Client: The target is the ribonuclease P protein component from Gammaproteobacteria, possibly one domain of it: MTNAVSALSLPKCARLLHSSEFNKVFQDTRLRVSKSAFLVLGNRNDLNRSRLGLIIGRKVASSAVKRNSIKRIIRESFRHISLESLDIIVLARPSSINFAKADLRGILDTLFIELKSKSRHL
The starting nanobody, numbered like the target straight along the chain: QVKLEESGGGLVQAGGSLRLSCAASGRTFNIEMSGWFRQTPGKERELVAAIFVDEEITHYADSVKGRFTISRDNAKSTVYLQMNSLKPEDTAVYYCAARGRSSPSFYWGPGTQVTVSS

Predicted structure:
């Protein structure tokens, strides 16, 4: 399970990978937070860990380099917050390409703190 | 409440095209996400395509990417699924789904059969 190649990488067990995993969150969304460049959807899972799924379409960022940069920022913010047993989907809005990296990180950190607070009432 | 009704299903030969429509009625002003799911007998319902209304973000299952296109009309009451280069594996009941900003779950249509003959 541990990825020794990079300390910044998000392991597969912390990712939503399959359609069915995204589907469960879409079909029963108990958590919703939104700010500027991002929409975050989520629900409790039955695991002892949280998982992250990303939706960053070609219309949001026309360049694969830009999309990967946004994905990395989202994963970094997720990795640094302690969430309890949540499946989370982060959607990047078109406006995300207009923000500096530090601003995107600040928005995401705020969103994940709010998400954590709301999750205590699940 | 939101009520969804699909249309446009039917029988088509492999390589052909179909366009599914999903008409929404009722409290449609708060729809945040619309999508298409499909189901074959004995299998779980799978997401095919989704559209997030305000963000205009689309999401597709890998199996349909490049062949299917989800879109929404200007009236915001109808969502379409354009299905091109159809394969026998696309045979399924296709369900329209929509979710409001305040709703934790989807409203579902009754489904429409799509059958692709080889």
């Amino acid at each position: 399970m541990t990825n020794a190649v990079s300390a910044l990488s998000l392991p597969k067990c912390a990712r939503l990978l399959h359609s069915s995993e995204f589907n469960k969150v879409f079909q029963d969304t108990r958590l919703r937070v939104s700010k500027s460049a991002f929409l975050v959807l989520g629900n409790r899972n039955d695991l002892n860990r949280s998982r992250l799924g990303l939706i960053i379409g070609r219309k949001v960022a026309s360049s694969a380099v830009k999309r990967n940069s946004i994905k990395r920022i989202i994963r970094e913010s997720f990795r640094h917050i302690s969430l309890e047993s949540l499946d989370i989907i982060v959607l990047a809005r078109p406006s995300s390409i207009n923000f500096a990296k530090a601003d995107l990180r600040g928005i995401l950190d705020t969103l994940f703190i709010e998400l954590k607070s709301k999750s205590r009432h699940l | 409440q939101v009520k969804l009704e699909e249309s446009g299903g039917g029988l088509v030969q492999a390589g052909g095209s179909l366009r599914l429509s999903c008409a929404a009625s009722g409290r449609t002003f708060n729809i945040e996400m619309s999508g298409w799911f499909r189901q074959t007998p004995g299998k779980e319902r799978e997401l095919v395509a989704a559209i997030f209304v305000d963000e205009e973000i689309t999401h597709y299952a890998d199996s349909v990417k490049g062949r299917f296109t989800i879109s929404r009309d200007n009236a915001k009451s109808t969502v379409y699924l354009q299905m091109n280069s159809l394969k026998p594996e696309d045979t399924a009941v296709y369900y329209c789904a929509a979710r409001g900003r305040s709703s934790p779950s989807f409203y579902w249509g009754p489904g429409t059969q799509v059958t692709v003959s080889s």

Consultant: Complexes and binding effects alike are computed here: each design is judged on its modelled structure, and nothing is measured.

Client: The starting design is the first template. Take R99A, in CDR3. Arg99 hydrogen-bonds to the backbone of the target's Phe26 and to target Thr29. What does alanine do there?

Consultant: The mutant is predicted to bind far worse, so the template stays. The model finds no dependable placement for it, so no new contacts can be read. Alanine's small, nonpolar side chain cannot replace those hydrogen bonds, which probably explains much of the loss.

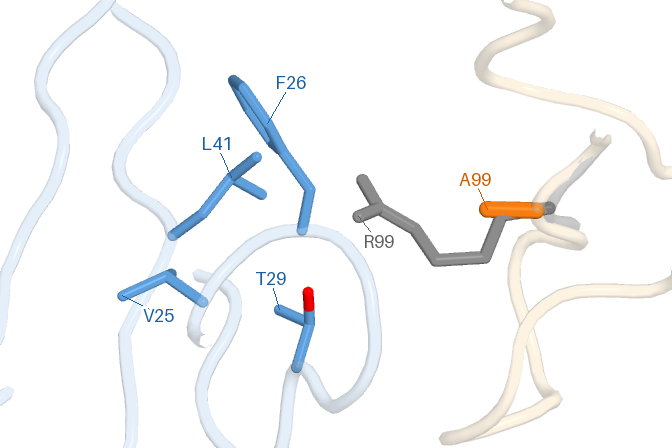
R99A laid onto the earlier design's pose, with the old side chain in gray, the new one in orange and target residues Val25, Phe26, Thr29 and Leu41 in blue. Here and below, any dashes link polar atoms that lie close in one sampled model; the discussion ignores those that don't recur across predictions.

Client: On the same template, E32I changes CDR1. Glu32 forms a salt bridge with the target's Arg32. How does isoleucine fare?

Consultant: Computed binding goes down, plainly but not drastically, and the template is kept. Ile32 still rests against target Arg32, but an uncharged side chain cannot pair with arginine's positive charge. That lost attraction is the likely cause.

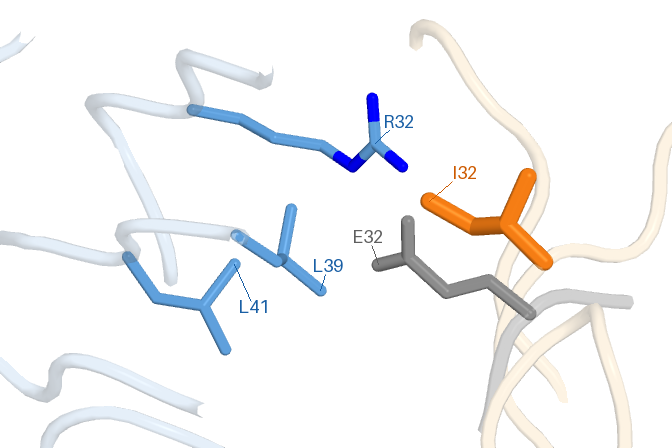
E32I beside target residues Arg32, Leu39 and Leu41.

Client: Back to position 99, with R99P. The arginine's hydrogen bonds to target Phe26 and Thr29 are again what is at stake.

Consultant: This substitution is expected to reduce affinity severely, and the template doesn't change. Again the model offers no trustworthy pose. Proline's side chain, like alanine's, cannot hydrogen-bond, so the same inference holds.

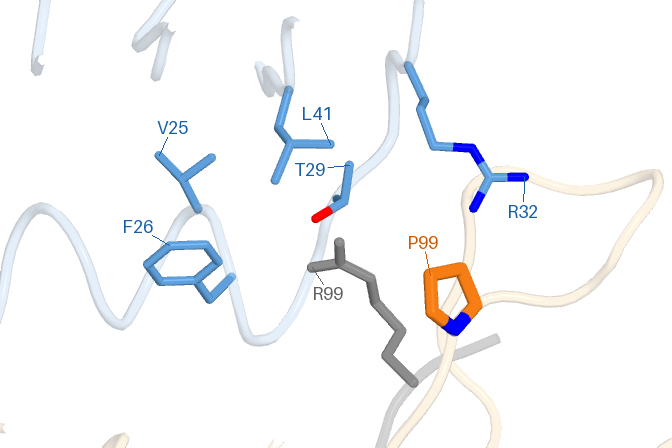
R99P near target residues Val25, Phe26, Thr29, Arg32 and Leu41.

Client: Now two substitutions together: E32M in CDR1 and E55N in CDR2. Glu32 pairs with target Arg32, while Glu55 forms a salt bridge with target Arg93 and lies against it.

Consultant: By the model, the double mutant is much less likely to bind, so the template stands. Its placement is too uncertain to give contacts. Both substitutions remove a negative charge that faces a target arginine, a plausible reason for the drop, though the pair cannot show which matters more.

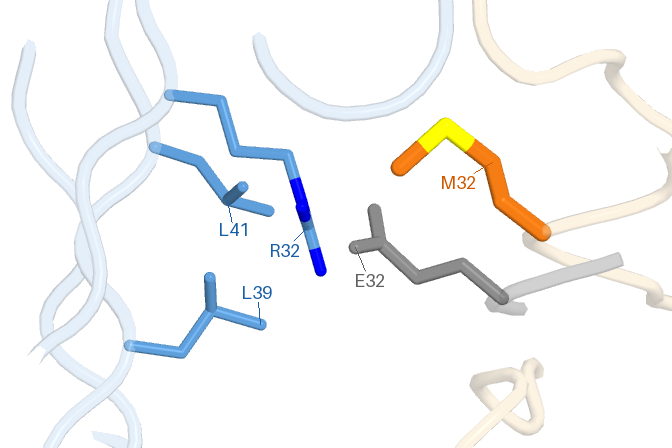
E32M, with target residues Arg32, Leu39 and Leu41.

Client: Another pair: I57R in CDR2 and F106D in CDR3. Ile57 sits against target Leu91 and Arg93; Phe106 covers target Phe26 and Gln27.

Consultant: Together they are predicted to weaken binding greatly, and the template is retained. No reliable pose emerges. Arg57 would bring positive charge towards target Arg93, and Asp106 gives up an aromatic ring near Phe26. Either could hurt; the blame can't be divided.

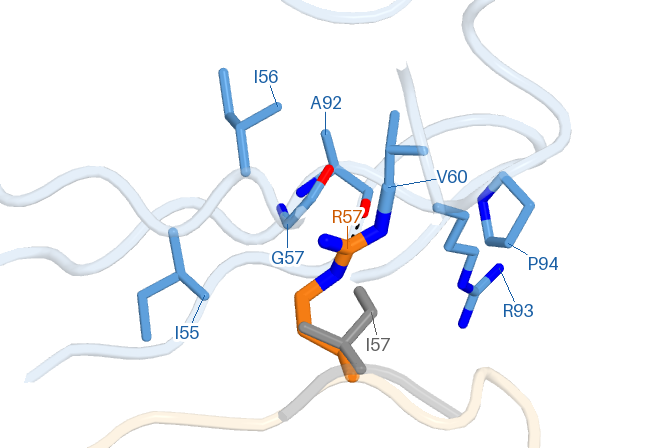
I57R near target residues Ile55, Ile56, Gly57, Val60, Ala92, Arg93 and Pro94.

Client: Three at once: E32Q, F52I and S105R. Glu32 holds target Arg32, Phe52 in CDR2 lies on target Phe26, Leu41 and Leu91, and Ser105 in CDR3 only grazes target Gln27.

Consultant: The triple mutant is predicted to bind far worse, which leaves the template in place. The modelled pose is again unreliable. Glutamine is polar but uncharged, so losing the charge pair with Arg32 is one candidate cause. The three effects cannot be separated.

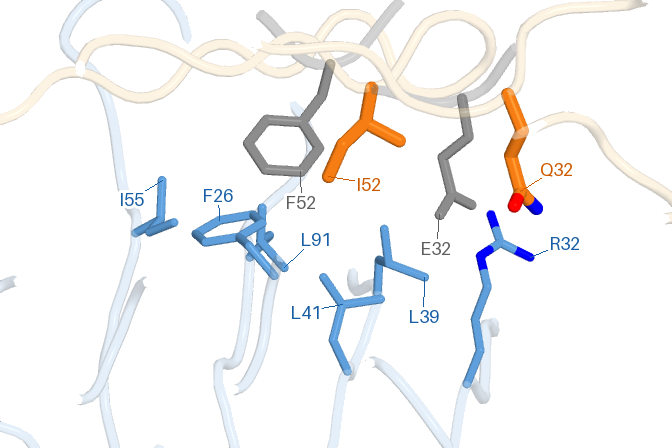
F52I and E32Q, with target residues Phe26, Arg32, Leu39, Leu41, Ile55 and Leu91.

Client: Next, R101Y with F106R, both in CDR3. Arg101 lies close to target Arg32, like charge near like charge. Phe106 still covers target Phe26 and Gln27.

Consultant: This pair is less likely to bind, by the model, and the template holds. Tyr101 finds no lasting contact with the target. Arg106 lies along Gln27 and hydrogen-bonds to its backbone, but no longer covers Phe26. Losing that aromatic contact may outweigh the new hydrogen bond, though Tyr101 could share the blame.

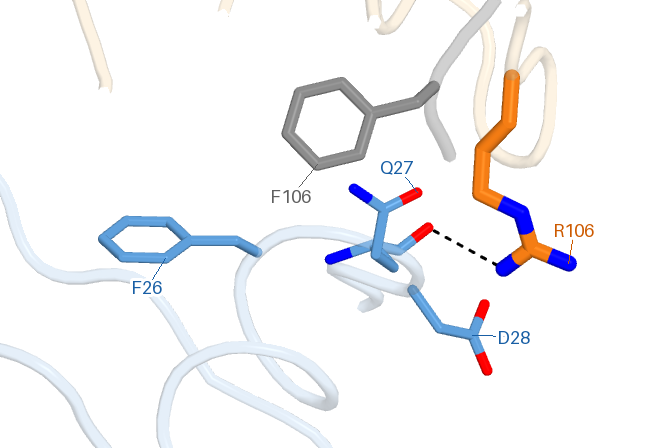
F106R near target residues Phe26, Gln27 and Asp28.

Client: And R101K alone, which keeps the positive charge near target Arg32?

Consultant: Computed binding goes up, so this mutant becomes the template. Lys101 makes only marginal contact with target Arg32. The contacts don't really explain the gain.

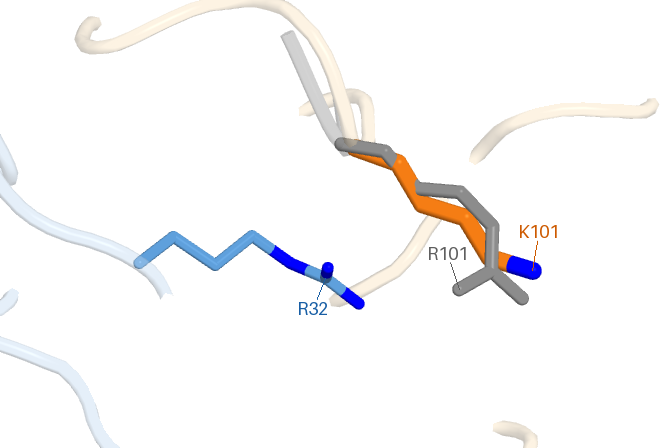
R101K beside target residue Arg32.

Client: With Lys101 in place, the next mutant combines R99L and S105Q. Arg99 still hydrogen-bonds to target Thr29 and the backbone of Phe26, and Ser105 has only slight contact with Gln27.

Consultant: The combination is expected to reduce affinity sharply, and the Lys101 design remains the template. The model cannot place it with confidence. Leucine is larger than alanine but equally unable to hydrogen-bond, which may be the problem; S105Q could also contribute.

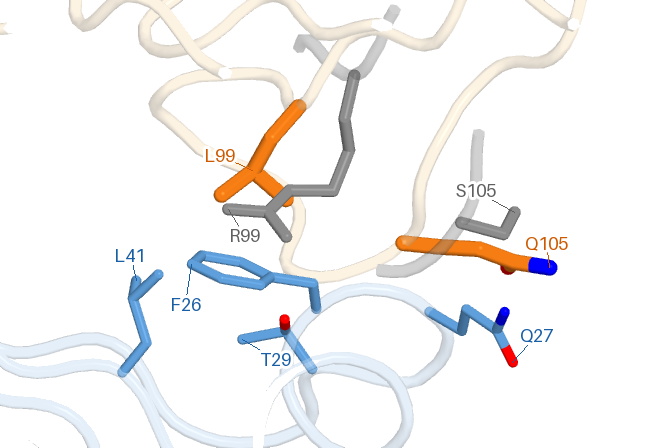
R99L and S105Q, with target residues Phe26, Gln27, Thr29 and Leu41.

Client: R99N puts a polar side chain at that position instead. Does it stand in for the arginine that bonds to target Phe26 and Thr29?

Consultant: Apparently not: it is predicted to weaken binding greatly, and the template is unchanged. There is no dependable pose to read. Asparagine can hydrogen-bond, but it is shorter than arginine and uncharged, so polarity alone seems insufficient here.

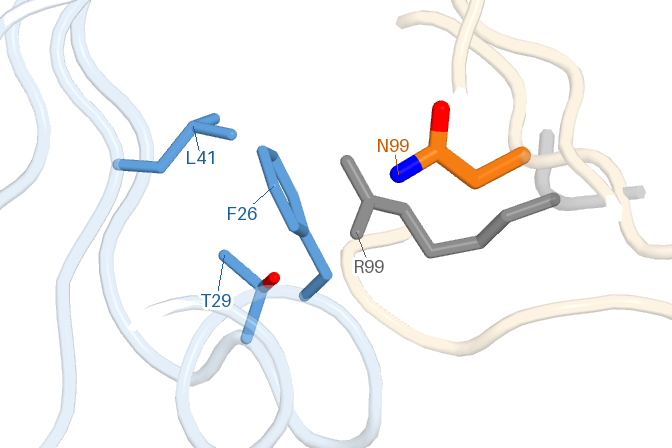
R99N near target residues Phe26, Thr29 and Leu41.

Client: Consider K101L. Lys101 makes slight contact with target Arg32, and target Leu39 and Leu41 are nearby.

Consultant: The mutant is predicted to bind far worse, so Lys101 stays in the template. Leu101 does press against target Leu39 and Leu41, but the whole pose shifts. His59 and Asp62 pick up target Ser19, while Glu32 loses packing on Arg32, Glu55 on Leu39 and His59 on Ile55. The new greasy contact probably doesn't repay that disruption.

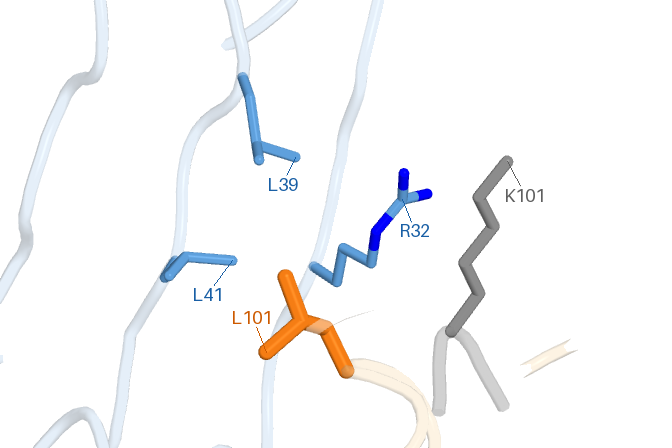
K101L, with target residues Arg32, Leu39 and Leu41.

Client: In CDR1, M33Y replaces a methionine lying on target Phe26. What does tyrosine do?

Consultant: It is predicted to strengthen binding, and the template now carries Tyr33. Tyr33 covers target Phe26 and Leu41, and hydrogen-bonds to Thr29 and the backbone of Phe26. Arg99 gives up its own hydrogen bonds to those two residues. Tyrosine offers both an aromatic ring and a polar hydroxyl, which likely suits this mixed patch.

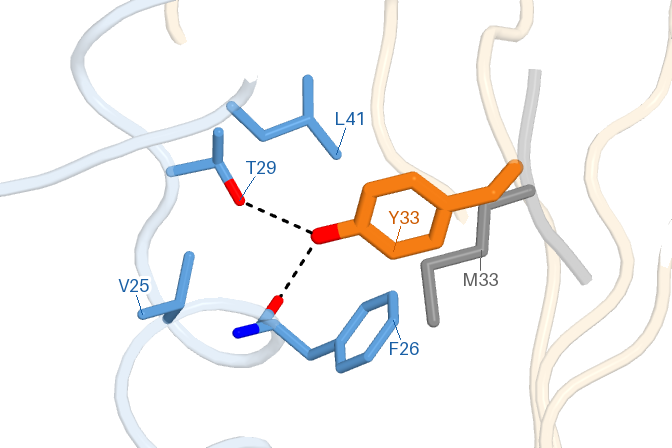
M33Y near target residues Val25, Phe26, Thr29 and Leu41.

Client: From that template, E56D in CDR2 comes with F106Y in CDR3. Glu56 has marginal contact with target Lys59, and Phe106 now touches target Phe26 and Gln27 only lightly.

Consultant: The double mutant is more likely to bind, by the model, and becomes the template. Asp56 forms a salt bridge with Lys59. Tyr106 lies against target Phe26, Gln27, Asp28 and Thr29, with hydrogen bonds to Thr29 and to the backbones of Phe26, Asp28 and Thr29. The added hydroxyl probably helps, but the gain belongs to the pair.

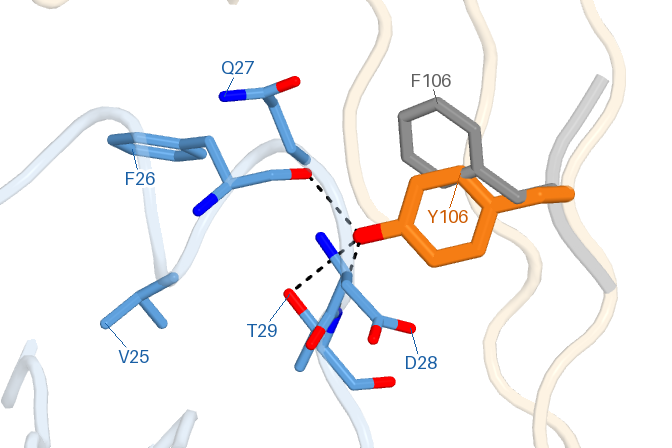
F106Y, with target residues Val25, Phe26, Gln27, Asp28 and Thr29.

Client: Next, F52R and Y106Q. Phe52 rests on target Phe26, Leu39, Leu41, Ile55 and Leu91, and Tyr106 has the contacts just described.

Consultant: Together they are expected to reduce affinity severely; the template keeps Phe52 and Tyr106. No trustworthy pose results. A charged arginine is a poor match for so nonpolar a pocket, a likely factor, but losing Tyr106 may matter too.

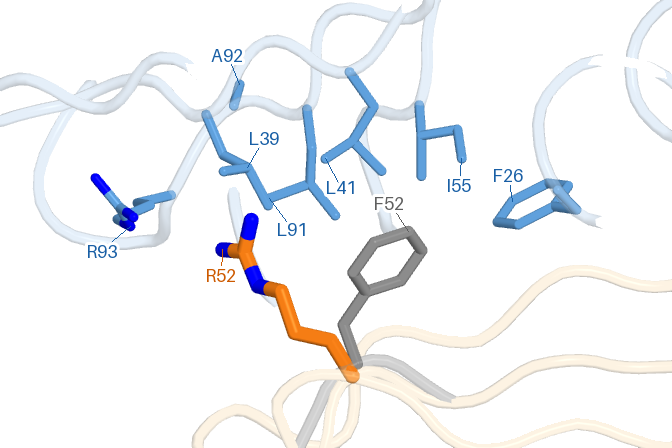
F52R laid onto the earlier design's pose, with target residues Phe26, Leu39, Leu41, Ile55, Leu91, Ala92 and Arg93.

Client: Three in CDR3: R99L, S103T and P104L. Arg99 now packs against target Thr29 and hydrogen-bonds to its backbone, Ser103 has no steady contact, and Pro104 only skims Thr29.

Consultant: Computed binding goes up, so the triple mutant is the new template. Leu104 spreads over target Arg30, Leu31 and Arg32, and Leu99 keeps packing on Thr29. Thr103 touches nothing steadily. On the debit side, Lys101 comes close to the like-charged Arg32, Tyr33 loses its hydrogen bond to Thr29 and Tyr106 its packing there. Leu104's wider nonpolar contact is the likeliest benefit, but this trial doesn't isolate it.

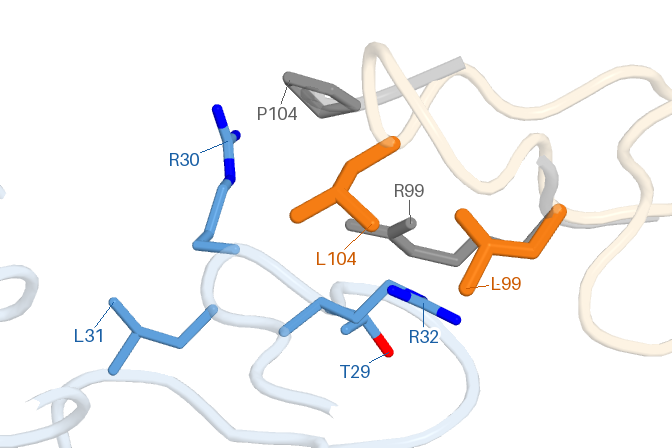
P104L and R99L, with target residues Thr29, Arg30, Leu31 and Arg32.

Client: L104V then trims that leucine, which covers target Arg30, Leu31 and Arg32.

Consultant: The smaller side chain is predicted to bind far worse, and Leu104 stays. Val104 reaches Thr29 and Arg30 but not Leu31 or Arg32. Glu55 and Ile57 gain packing on target Pro94, and Lys101's backbone hydrogen-bonds to Arg32, yet Lys101 loses its packing there and Ala50 loses Phe26. Valine's smaller nonpolar surface probably contributes.

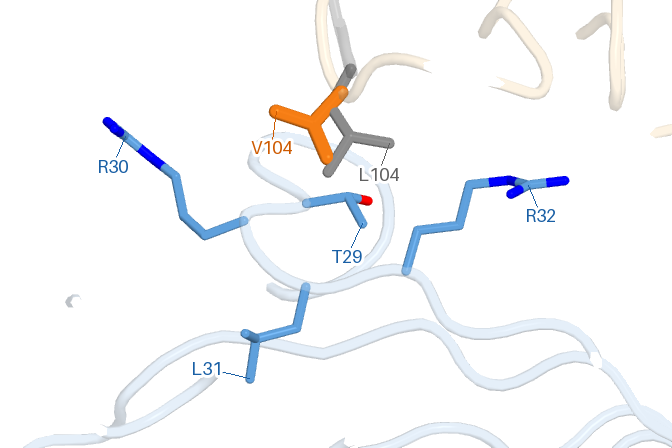
L104V near target residues Thr29, Arg30, Leu31 and Arg32.

Client: Which design ends up as the overall best?

Consultant: The template from the R99L, S103T, P104L trial, which also carries R101K, M33Y, E56D and F106Y. It is predicted to bind far better than the starting design, and its modelled interface is confident: QVKLEESGGGLVQAGGSLRLSCAASGRTFNIEYSGWFRQTPGKERELVAAIFVDEDITHYADSVKGRFTISRDNAKSTVYLQMNSLKPEDTAVYYCAALGKSTLSYYWGPGTQVTVSS

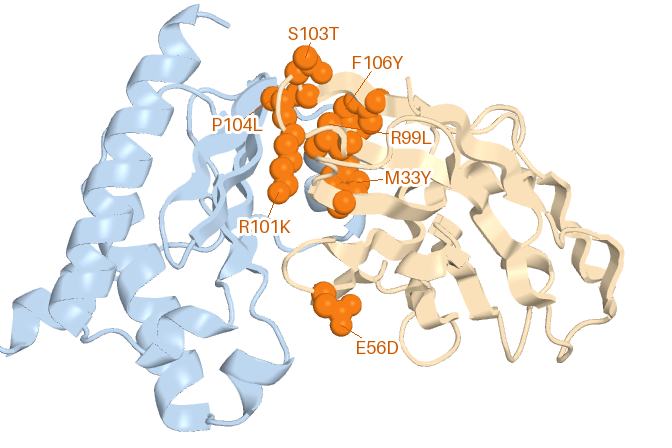
The whole final complex, with the target in pale blue, the binder in pale orange and the side chains that differ from the start as orange spheres.

Client: So what does this target want from a binder?

Consultant: The predictions favor a nonpolar, partly aromatic center edged with well-placed charge. At 52, phenylalanine fills the greasy pocket around target Phe26, Leu39, Leu41, Ile55 and Leu91; isoleucine and arginine appear only in losing combinations. Tyrosine is favored at 33, and at 106 too, though there its gain came alongside E56D. Aspartate, arginine and glutamine at 106 all sit in losing pairs.

Client: And the charged positions?

Consultant: Keep a negative charge at 32, facing target Arg32: isoleucine alone weakens predicted binding, and methionine and glutamine fare badly in company. Glutamate at 55 pairs with target Arg93, though its loss was tried only alongside E32M. At 101, lysine is favored over arginine for reasons the contacts leave open, and leucine is strongly disfavored.

Client: What about 99 and 104?

Consultant: Position 99 depends on its surroundings. Alanine, proline and asparagine each fail there before Tyr33 and Tyr106 are present; leucine loses alongside S105Q, then is accepted later with S103T and P104L. Position 104 wants leucine's size, since valine alone costs a great deal. Overall, avoid placing positive charge near target Arg93 or in the greasy pocket, and avoid trimming side chains that cover the target's nonpolar surface.